A protein surface that mixes hydrophobic side chains, charged groups and exposed backbone poses several problems at once. A partner has to cover the nonpolar patches without crowding them, and it has to replace the water it strips from polar groups with hydrogen bonds of its own. The surface in this case belonged to the copper homeostasis protein cutC homolog from Ecdysozoa, and the partner was a nanobody. The structures were predicted and the effect of every swap was judged from the modelled interface, so nothing here was measured.

The target sequence, possibly one domain of the protein, was: MSARLEICVDSYESAVNAVNGGANQLEVCSALTLGGLTPSIGLVRRLRASYPNMPLFVLIRPRNGDFIYTKEEVDVMLEDLRVMKSIGVAGFVFGIMNK

The starting nanobody was: QVQLVESGGGSVQAGGSLRLSCAASGNTYIIRSVGWFRQAPGKEREGVAALDIAYGKTYYADSVKGRFTVSLDNAKNTVYLQMNSLKPEDTALYYCAASSISFGGGFILFLLIDYWGQGTQVTVSA

Predicted structure:
């Protein structure tokens, strides 16, 4: 698929810096020091509003640790995915990013 | 929006090979996972092979492991399925599938597929 500059961000400030630095799309998460977790809906909504033409890809990762999720954890991930999808984000990363 | 167009299907004798292509067009930057599904007459559509583009991970159904290979040509926005050592059981309508979800493990869940191709027929004679 087409190559684009995607930058991972975990705060409004880091997202502004990424956009000013030339990002074509953002991977939005929280707690990058833990490898990234599901971001707050507030951050995603604010970035969607501030940059309406910026494709946002939301990380869905409910906890630190391994990638072997229980049924209950998968249900949490699916609920978060549905909420974020309703905001109009471009896509998602489901589970772990770099293992 | 993303459009997917399959090609490369056809008829082949058992033991033969075919290479399916899936050309993607439109907003292809949103595609994070791609894959191939198939549906034989009277059966449910099943996952065959998948590639998570971001992490480079692949998945293969047990029935095709070692015989089928999924790959991606980024420059051409084209996903391939190389099918070797074909068996009559591989006869099916093959669909290209794409998702804006990266699964990290190289598989695509049927319920989370965003885009489907029209399908290309593969027929394997005994």
């Amino acid at each position: 698929m087409s190559a684009r500059l995607e930058i991972c961000v975990d705060s409004y400030e880091s997202a502004v810096n990424a956009v000013n630095g030339g990002a074509n799309q953002l991977e939005v998460c929280s707690a990058l020091t833990l490898g990234g977790l599901t971001p707050s809906i507030g951050l995603v909504r604010r970035l969607r509003a501030s940059y309406p033409n910026m494709p946002l890809f939301v990380l869905i990762r409910p906890r630190n640790g391994d990638f072997i999720y229980t049924k209950e954890e998968v249900d949490v991930m699916l609920e978060d995915l549905r909420v974020m999808k309703s905001i109009g984000v471009a896509g998602f990363v489901f589970g772990i990013m770099n293992k | 929006q993303v459009q997917l167009v399959e090609s490369g299907g056809g008829s082949v004798q058992a033991g033969g090979s075919l290479r399916l292509s899936c050309a993607a067009s439109g907003n292809t930057y949103i595609i994070r996972s791609v894959g191939w599904f198939r549906q034989a007459p009277g059966k449910e559509r099943e996952g065959v092979a998948a590639l998570d583009i971001a992490y480079g991970k692949t998945y293969y159904a047990d029935s095709v492991k070692g015989r089928f290979t999924v790959s991606l040509d980024n420059a051409k926005n084209t996903v391939y399925l190389q099918m070797n050592s074909l068996k009559p059981e591989d006869t099916a309508l093959y669909y290209c599938a794409a998702s804006s979800i990266s699964f990290g493990g190289g598989f695509i869940l049927f319920l989370l597929i965003d885009y489907w191709g029209q399908g290309t027929q593969v027929t394997v004679s005994a």

Residues are numbered sequentially along each chain, without an antibody numbering scheme. In the starting model, the nanobody's CDR1 lay against the target's Met1, Arg4, Glu6, Pro55 and Phe57, CDR2 reached Met1, Val93, Ile96 and Met97, and CDR3 ran alongside Phe92 to Phe94. Each candidate was made from the best design so far, called the reference, and compared with it.

The first candidate, I30L in CDR1, outperformed the starting design in silico. Ile30 had rested on the target's Phe57, whereas Leu30 lay against Ala90, and the binder's Asn77 lost touch with the target's Met1. Leucine branches one carbon farther from the backbone, which may have suited the shape of this nonpolar patch. The swap was carried forward.

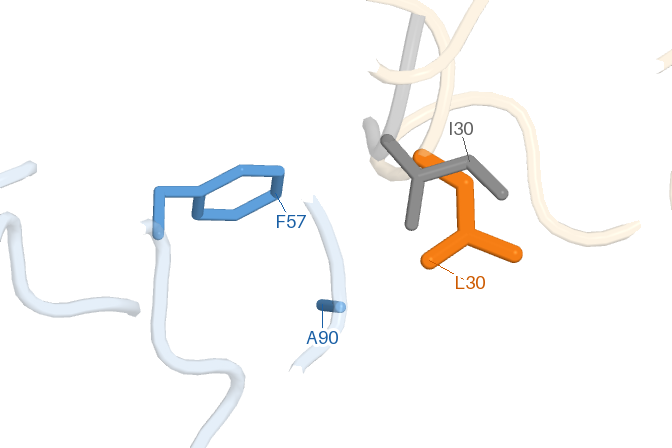
I30L is shown near Phe57 and Ala90, with the old side chain gray, the new one orange and the target's residues blue. The close-ups each come from a single predicted structure, whose polar contacts are dashed; the description keeps to bonds found in a majority of the models.

With S100R in CDR3, the modelled interface improved. Arg100 preserved the serine's main-chain hydrogen bond to the target's Phe92 and added bonds to the backbone of Val89 and Ala90, while the binder's Ile101 gained contact with the target's Leu81. Arginine offers hydrogen-bond donors on a long tether, and these apparently outweighed the nearby positive charge of the target's Lys85. This candidate became the reference.

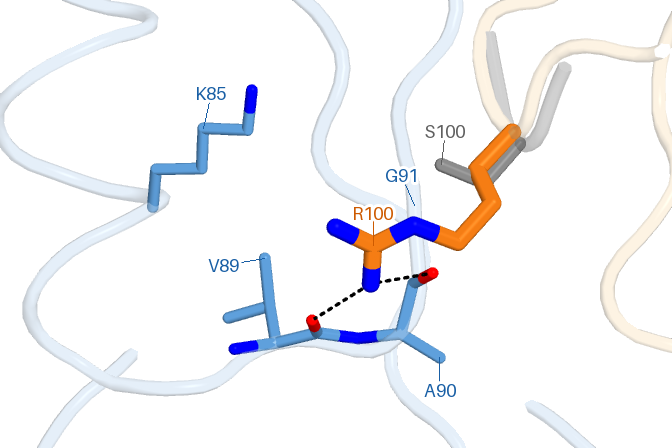
S100R is shown with the target's Lys85, Val89, Ala90 and Gly91.

The CDR1 pair L30Y and R32F underperformed badly in silico, and no reliable binding pose emerged. In the reference, Leu30 touched the target's Ala90, and Arg32 formed a salt bridge with Glu6 while lying against Phe57. Phenylalanine could not replace that charge, and tyrosine may have been too bulky, but the two effects could not be separated.

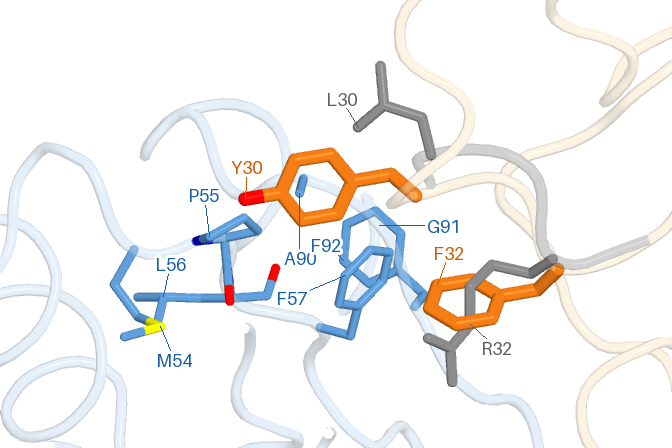
L30Y and R32F are laid onto the reference pose near the target's Pro55, Phe57, Ala90 and Phe92.

The reversal L30I was expected to reduce affinity. Where leucine had settled against the target's Ala90, isoleucine only grazed Ala90 and Phe57. The two side chains are isomers, so the repeated preference for leucine pointed to shape, and Leu30 stayed.

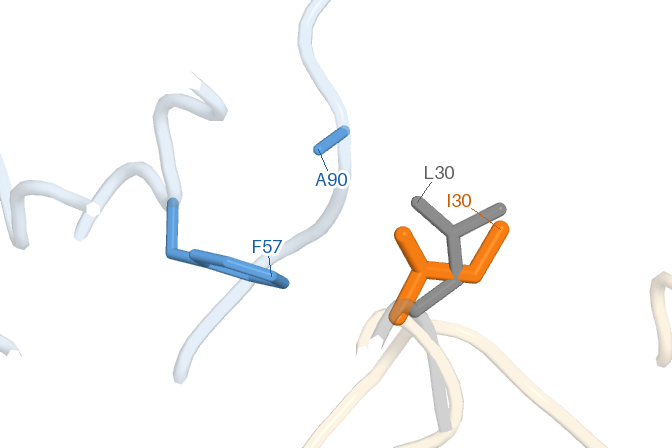
L30I is shown beside the target's Phe57 and Ala90.

When S102R and F103H were combined in CDR3, the modelled interface deteriorated sharply, leaving the pose uncertain. Ser102 had paired its backbone with the target's Phe92 and Phe94 while touching Val93, and Phe103 had leaned on Phe94. A long, charged side chain could have disturbed this close approach, as could a more polar ring next door.

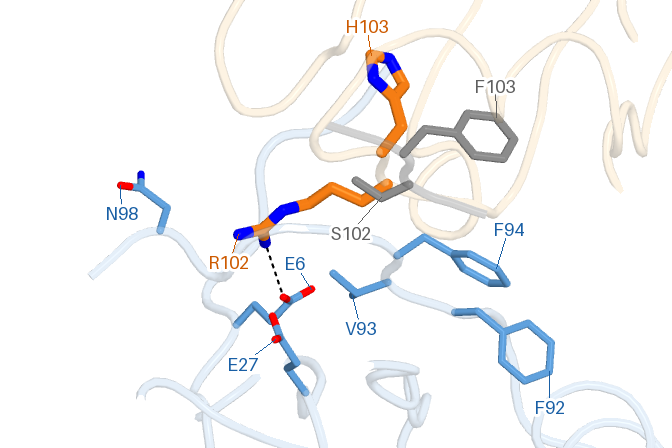
S102R and F103H are shown with the target's Glu6, Glu27, Phe92, Val93 and Phe94.

S102W, made alone, was predicted to reduce affinity greatly. The model could no longer place the nanobody with confidence. Backbone pairing holds two chains close together, and where serine had fitted against the target's Val93 there was probably no room for an indole ring.

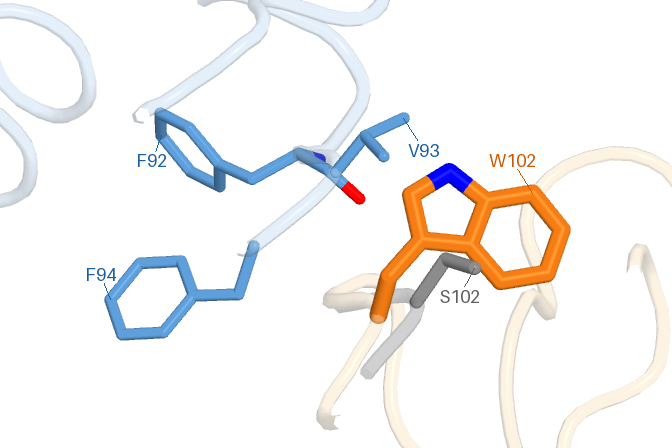
S102W is laid onto the reference pose beside the target's Phe92, Val93 and Phe94.

A candidate carrying Y29H in CDR1 and I101Y in CDR3 fell far below the reference in silico and had no dependable pose. Tyr29 had covered the target's Arg4 and Pro55, and Ile101 had sat among Leu81, Phe92 and Phe94. A large ring with a hydroxyl may have fitted that hydrophobic cluster poorly, although His29 could also have contributed.

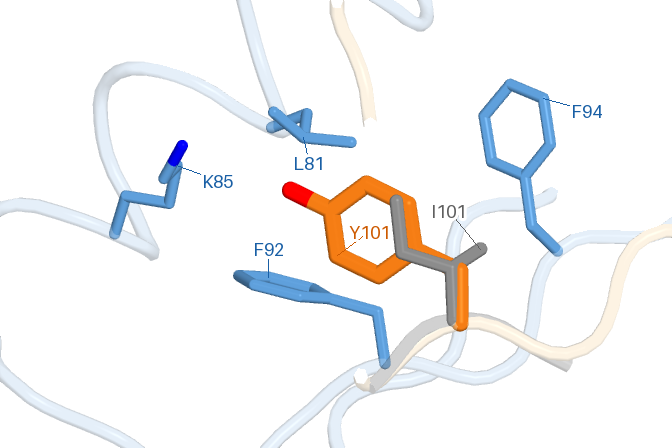
I101Y is shown among the target's Leu81, Lys85, Phe92 and Phe94.

I101H with S102M also caused a severe deterioration of the modelled interface, with no trustworthy arrangement of the chains. Histidine brought a polar ring to the position that had faced the target's Leu81, Phe92 and Phe94, and methionine lengthened the side chain beside Val93. Either could plausibly have upset the backbone pairing.

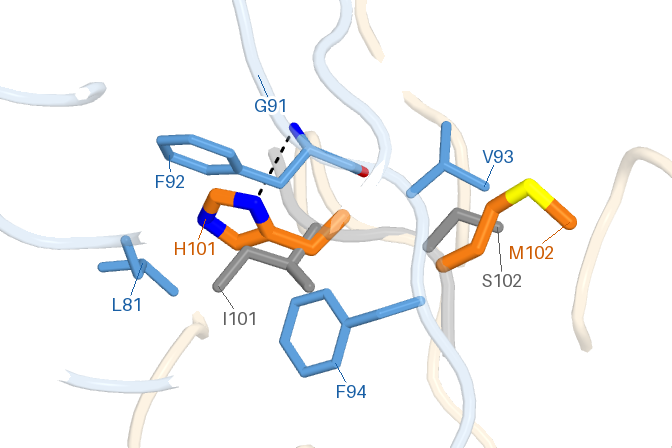
I101H and S102M are shown with the target's Leu81 and Gly91 to Phe94.

Farther along CDR3, L112N underperformed in silico. Leu112 had made no lasting contact with the target, whereas Asn112 hydrogen-bonded to Lys85, and the binder's Asn74 gained a bond to the backbone of the target's Met1. These gains did not explain the result, though a hydrogen bond near solvent often does little more than replace one to water.

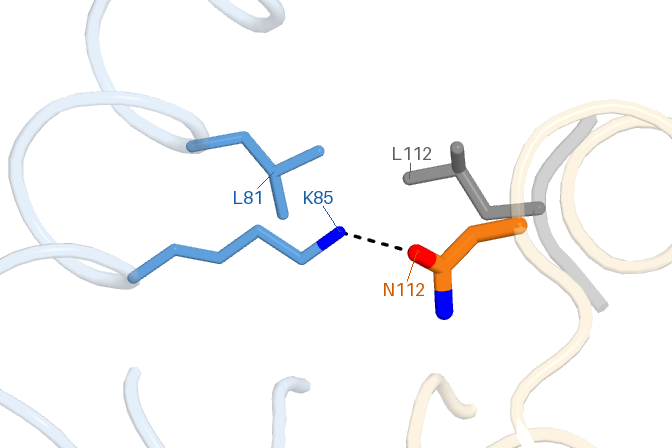
L112N is shown near the target's Leu81 and Lys85.

R32L in CDR1, together with L111I in CDR3, was expected to reduce affinity steeply, and the pose became unreliable. Leu111 had no persistent target contact, while Arg32 had engaged Glu6 and Phe57. Removal of the salt bridge was the likelier cause, although this pair did not isolate it.

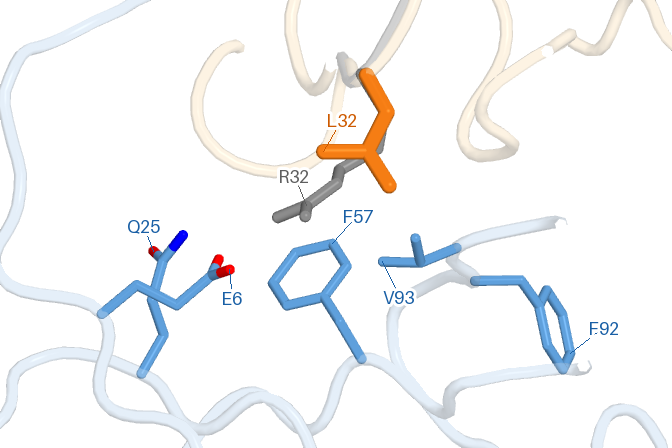
R32L is laid onto the reference pose near the target's Glu6, Gln25 and Phe57.

The combination of K57E in CDR2 and I101V in CDR3 performed about as well as the reference in silico. Neither lysine nor glutamate at binder position 57 engaged the target consistently. Val101 held on to the target's Phe92 and Phe94 but fell short of Leu81, and the binder's Thr28 gained contact with Met1. A smaller aliphatic residue thus seemed tolerable at 101, but neither swap was adopted here.

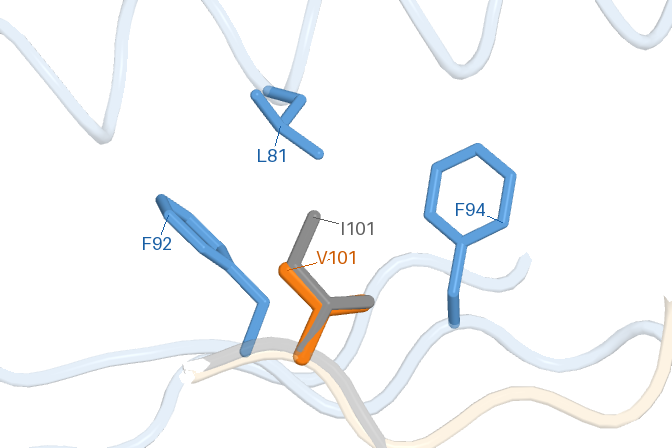
I101V is shown with the target's Leu81, Phe92 and Phe94.

L112G left the modelled interface about as good as before. Like the leucine, Gly112 had no stable contact with the target. The pose shifted, however, bringing the binder's Tyr55 against the target's Met97 and pairing the backbone of the binder's Gly104 with Phe94. The leucine appeared dispensable in this design, but with no net gain the reference stood.

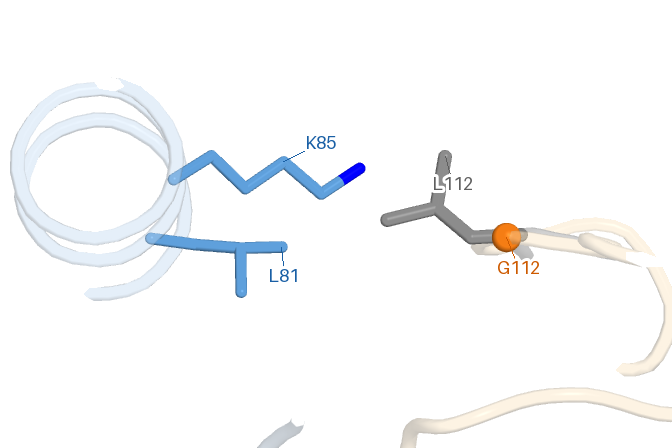
L112G is shown near the target's Leu81 and Lys85.

Pairing Y29D with I101V was expected to enhance affinity. Asp29 only brushed the target's Ser2 and Arg4, giving up the tyrosine's packing on Arg4 and Pro55, and Val101 again kept Phe92 and Phe94 but lost Leu81. Meanwhile the binder's Leu30 settled onto Pro55 and Phe57, and its Tyr55 hydrogen-bonded to the target's Glu27. Removing the ring at 29 may have let CDR1 seat more closely, though neither swap was tested alone. Both entered the reference.

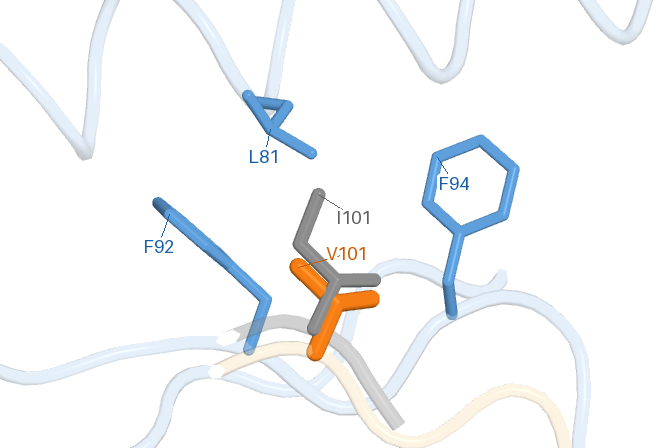
The I101V swap of this pair is shown against the target's Leu81, Phe92 and Phe94.

The CDR3 swaps S102G and L111M underperformed by a wide margin in silico. Gly102 kept the backbone bonds to the target's Phe92 and Phe94, but both it and the binder's Tyr55 lost contact with Val93. Met111 pressed on the target's Leu78, which leucine had hardly reached, and the binder's Arg32 gained a salt bridge to Glu27. Uncovering Val93 or loosening the loop with glycine may have been costly, but the methionine could equally have been responsible.

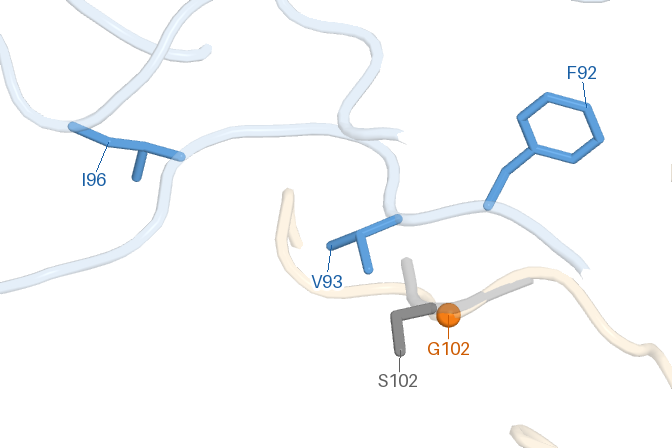
S102G is shown beside the target's Phe92, Val93 and Ile96.

G104R and F107Y, also in CDR3, together improved the modelled interface. Gly104 had only skimmed the target's Ile96, whereas Arg104 lay against Val93. Phe107 had rested on Phe94, but Tyr107 packed against Ile96 and Asn98, paired its backbone with Ile96 and hydrogen-bonded to Asn98. Both new side chains combine nonpolar surface with a polar tip, which plausibly suited this mixed stretch of the target. Their separate shares were unknown, and both were carried forward.

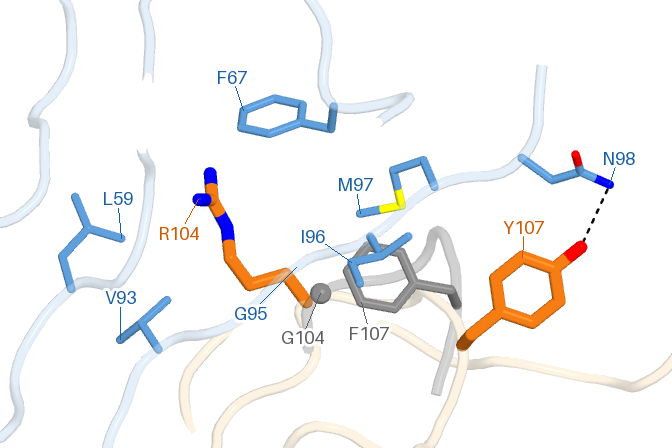
G104R and F107Y are shown with the target's Val93, Ile96, Met97 and Asn98.

In CDR2, Y55H was expected to leave affinity essentially unchanged. His55 maintained the contact with the target's Val93 but lacked the tyrosine's hydrogen bond to Glu27, which suggested that this bond contributed little. The reference retained Tyr55.

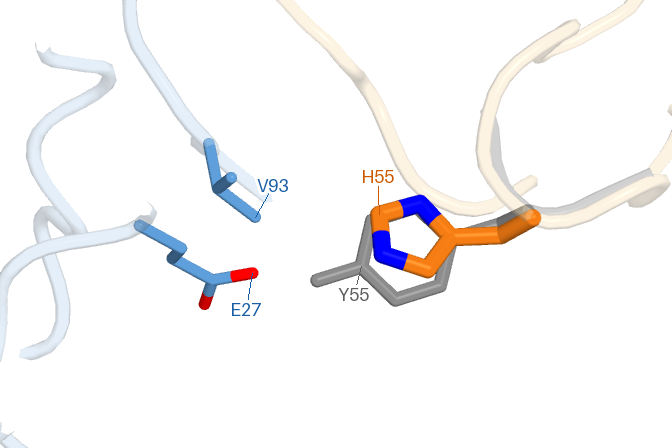
Y55H is shown with the target's Glu27 and Val93.

The single swap L111F made the modelled interface much worse. Phe111 packed against the target's Leu78, which Leu111 had scarcely touched, and the binder's Arg104 gained a backbone bond to Phe94. The contacts offered no explanation for the loss. As with methionine at this position, reaching Leu78 accompanied a poorer design, which also cautioned against blaming Gly102 alone for that earlier result.

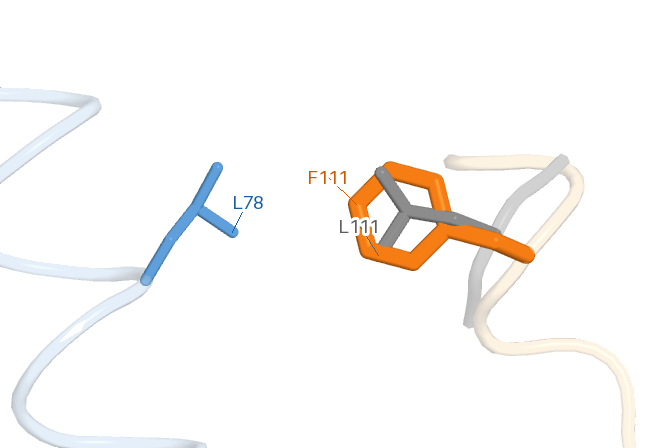
L111F is shown beside the target's Leu78.

R32H was predicted to reduce affinity drastically, and it left the nanobody without a credible pose. Histidine is shorter than arginine and mostly uncharged at neutral pH, so it probably could not sustain the salt bridge to the target's Glu6 while also covering Phe57. This isolated swap supported the idea that losing Arg32 had harmed the candidates with phenylalanine or leucine there.

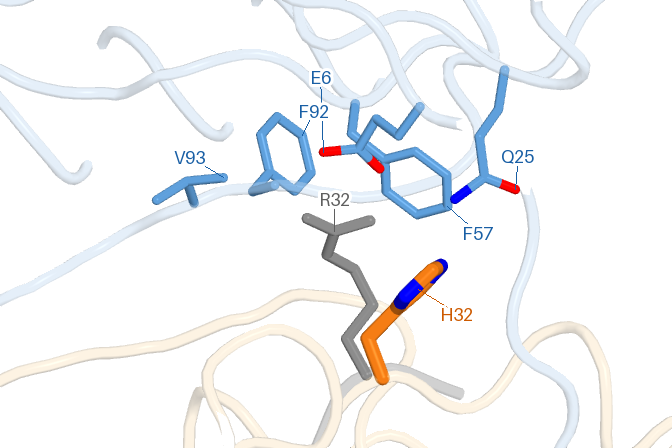
R32H is laid onto the reference pose near the target's Glu6, Gln25 and Phe57.

L112G, now made in the updated reference, underperformed severely in silico and gave no convincing pose. By this stage Leu112 lay against the target's Leu81 and Phe94, and glycine offered nothing to put in its place. A swap that had been neutral in an earlier design had become damaging, presumably because the intervening changes had drawn the leucine into the interface.

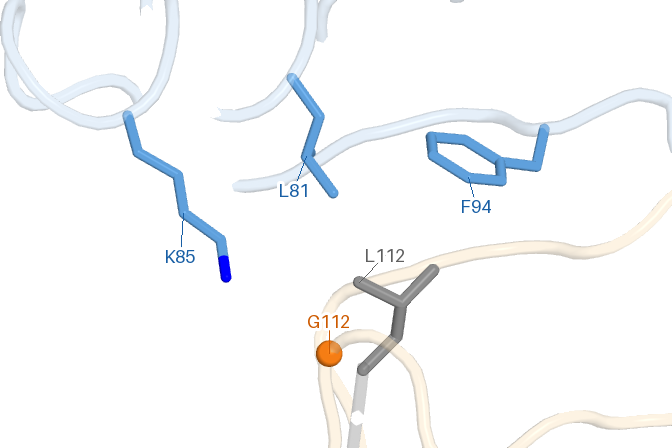
L112G is shown with the target's Leu81, Lys85 and Phe94.

The best design overall carried Y29D, I30L, S100R, I101V, G104R and F107Y. It far outperformed the starting nanobody in silico, and its interface was predicted with confidence.

Its sequence was: QVQLVESGGGSVQAGGSLRLSCAASGNTDLIRSVGWFRQAPGKEREGVAALDIAYGKTYYADSVKGRFTVSLDNAKNTVYLQMNSLKPEDTALYYCAASRVSFRGGYILFLLIDYWGQGTQVTVSA

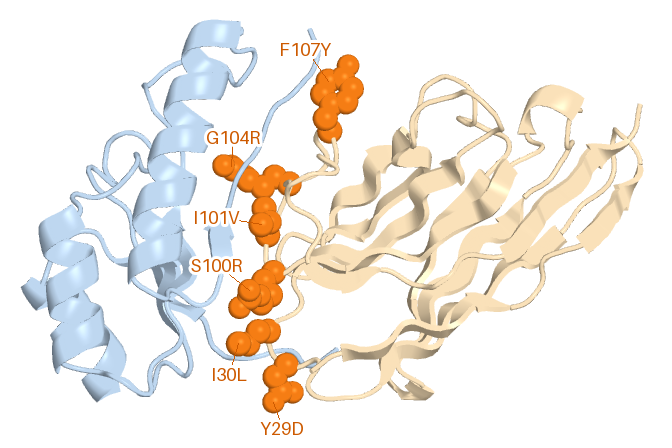
The whole final complex is shown with the target pale blue, the binder pale orange and the side chains that differ from the start as orange spheres.

Taken together, the predictions favored a binder that paired its CDR3 backbone with the target's Phe92 and Phe94 and arranged well-fitted side chains around that pairing. At binder position 100 they preferred arginine to serine, at 101 a compact aliphatic residue such as valine or isoleucine against Phe92, and at 102 a small serine beside Val93. Arg104 and Tyr107, as a pair, extended the interface over the target's Val93, Ile96 and Asn98, while Leu112 covered Leu81 and Phe94. In CDR1 the models favored Arg32 opposite the target's Glu6 and Leu30 against Pro55 and Phe57. Position 29 did not need a ring, and position 55 accepted either tyrosine or histidine.

The predictions disfavored replacing Arg32 and putting bulk at 102. Candidates with polar rings at 101, glycine at 102 or anything other than leucine at 111 also fared poorly, although most of that evidence came from paired swaps. Asparagine at 112 was unfavorable, as was glycine once the leucine there had joined the interface. An added hydrogen bond or hydrophobic contact did not by itself make a better modelled binder for this target.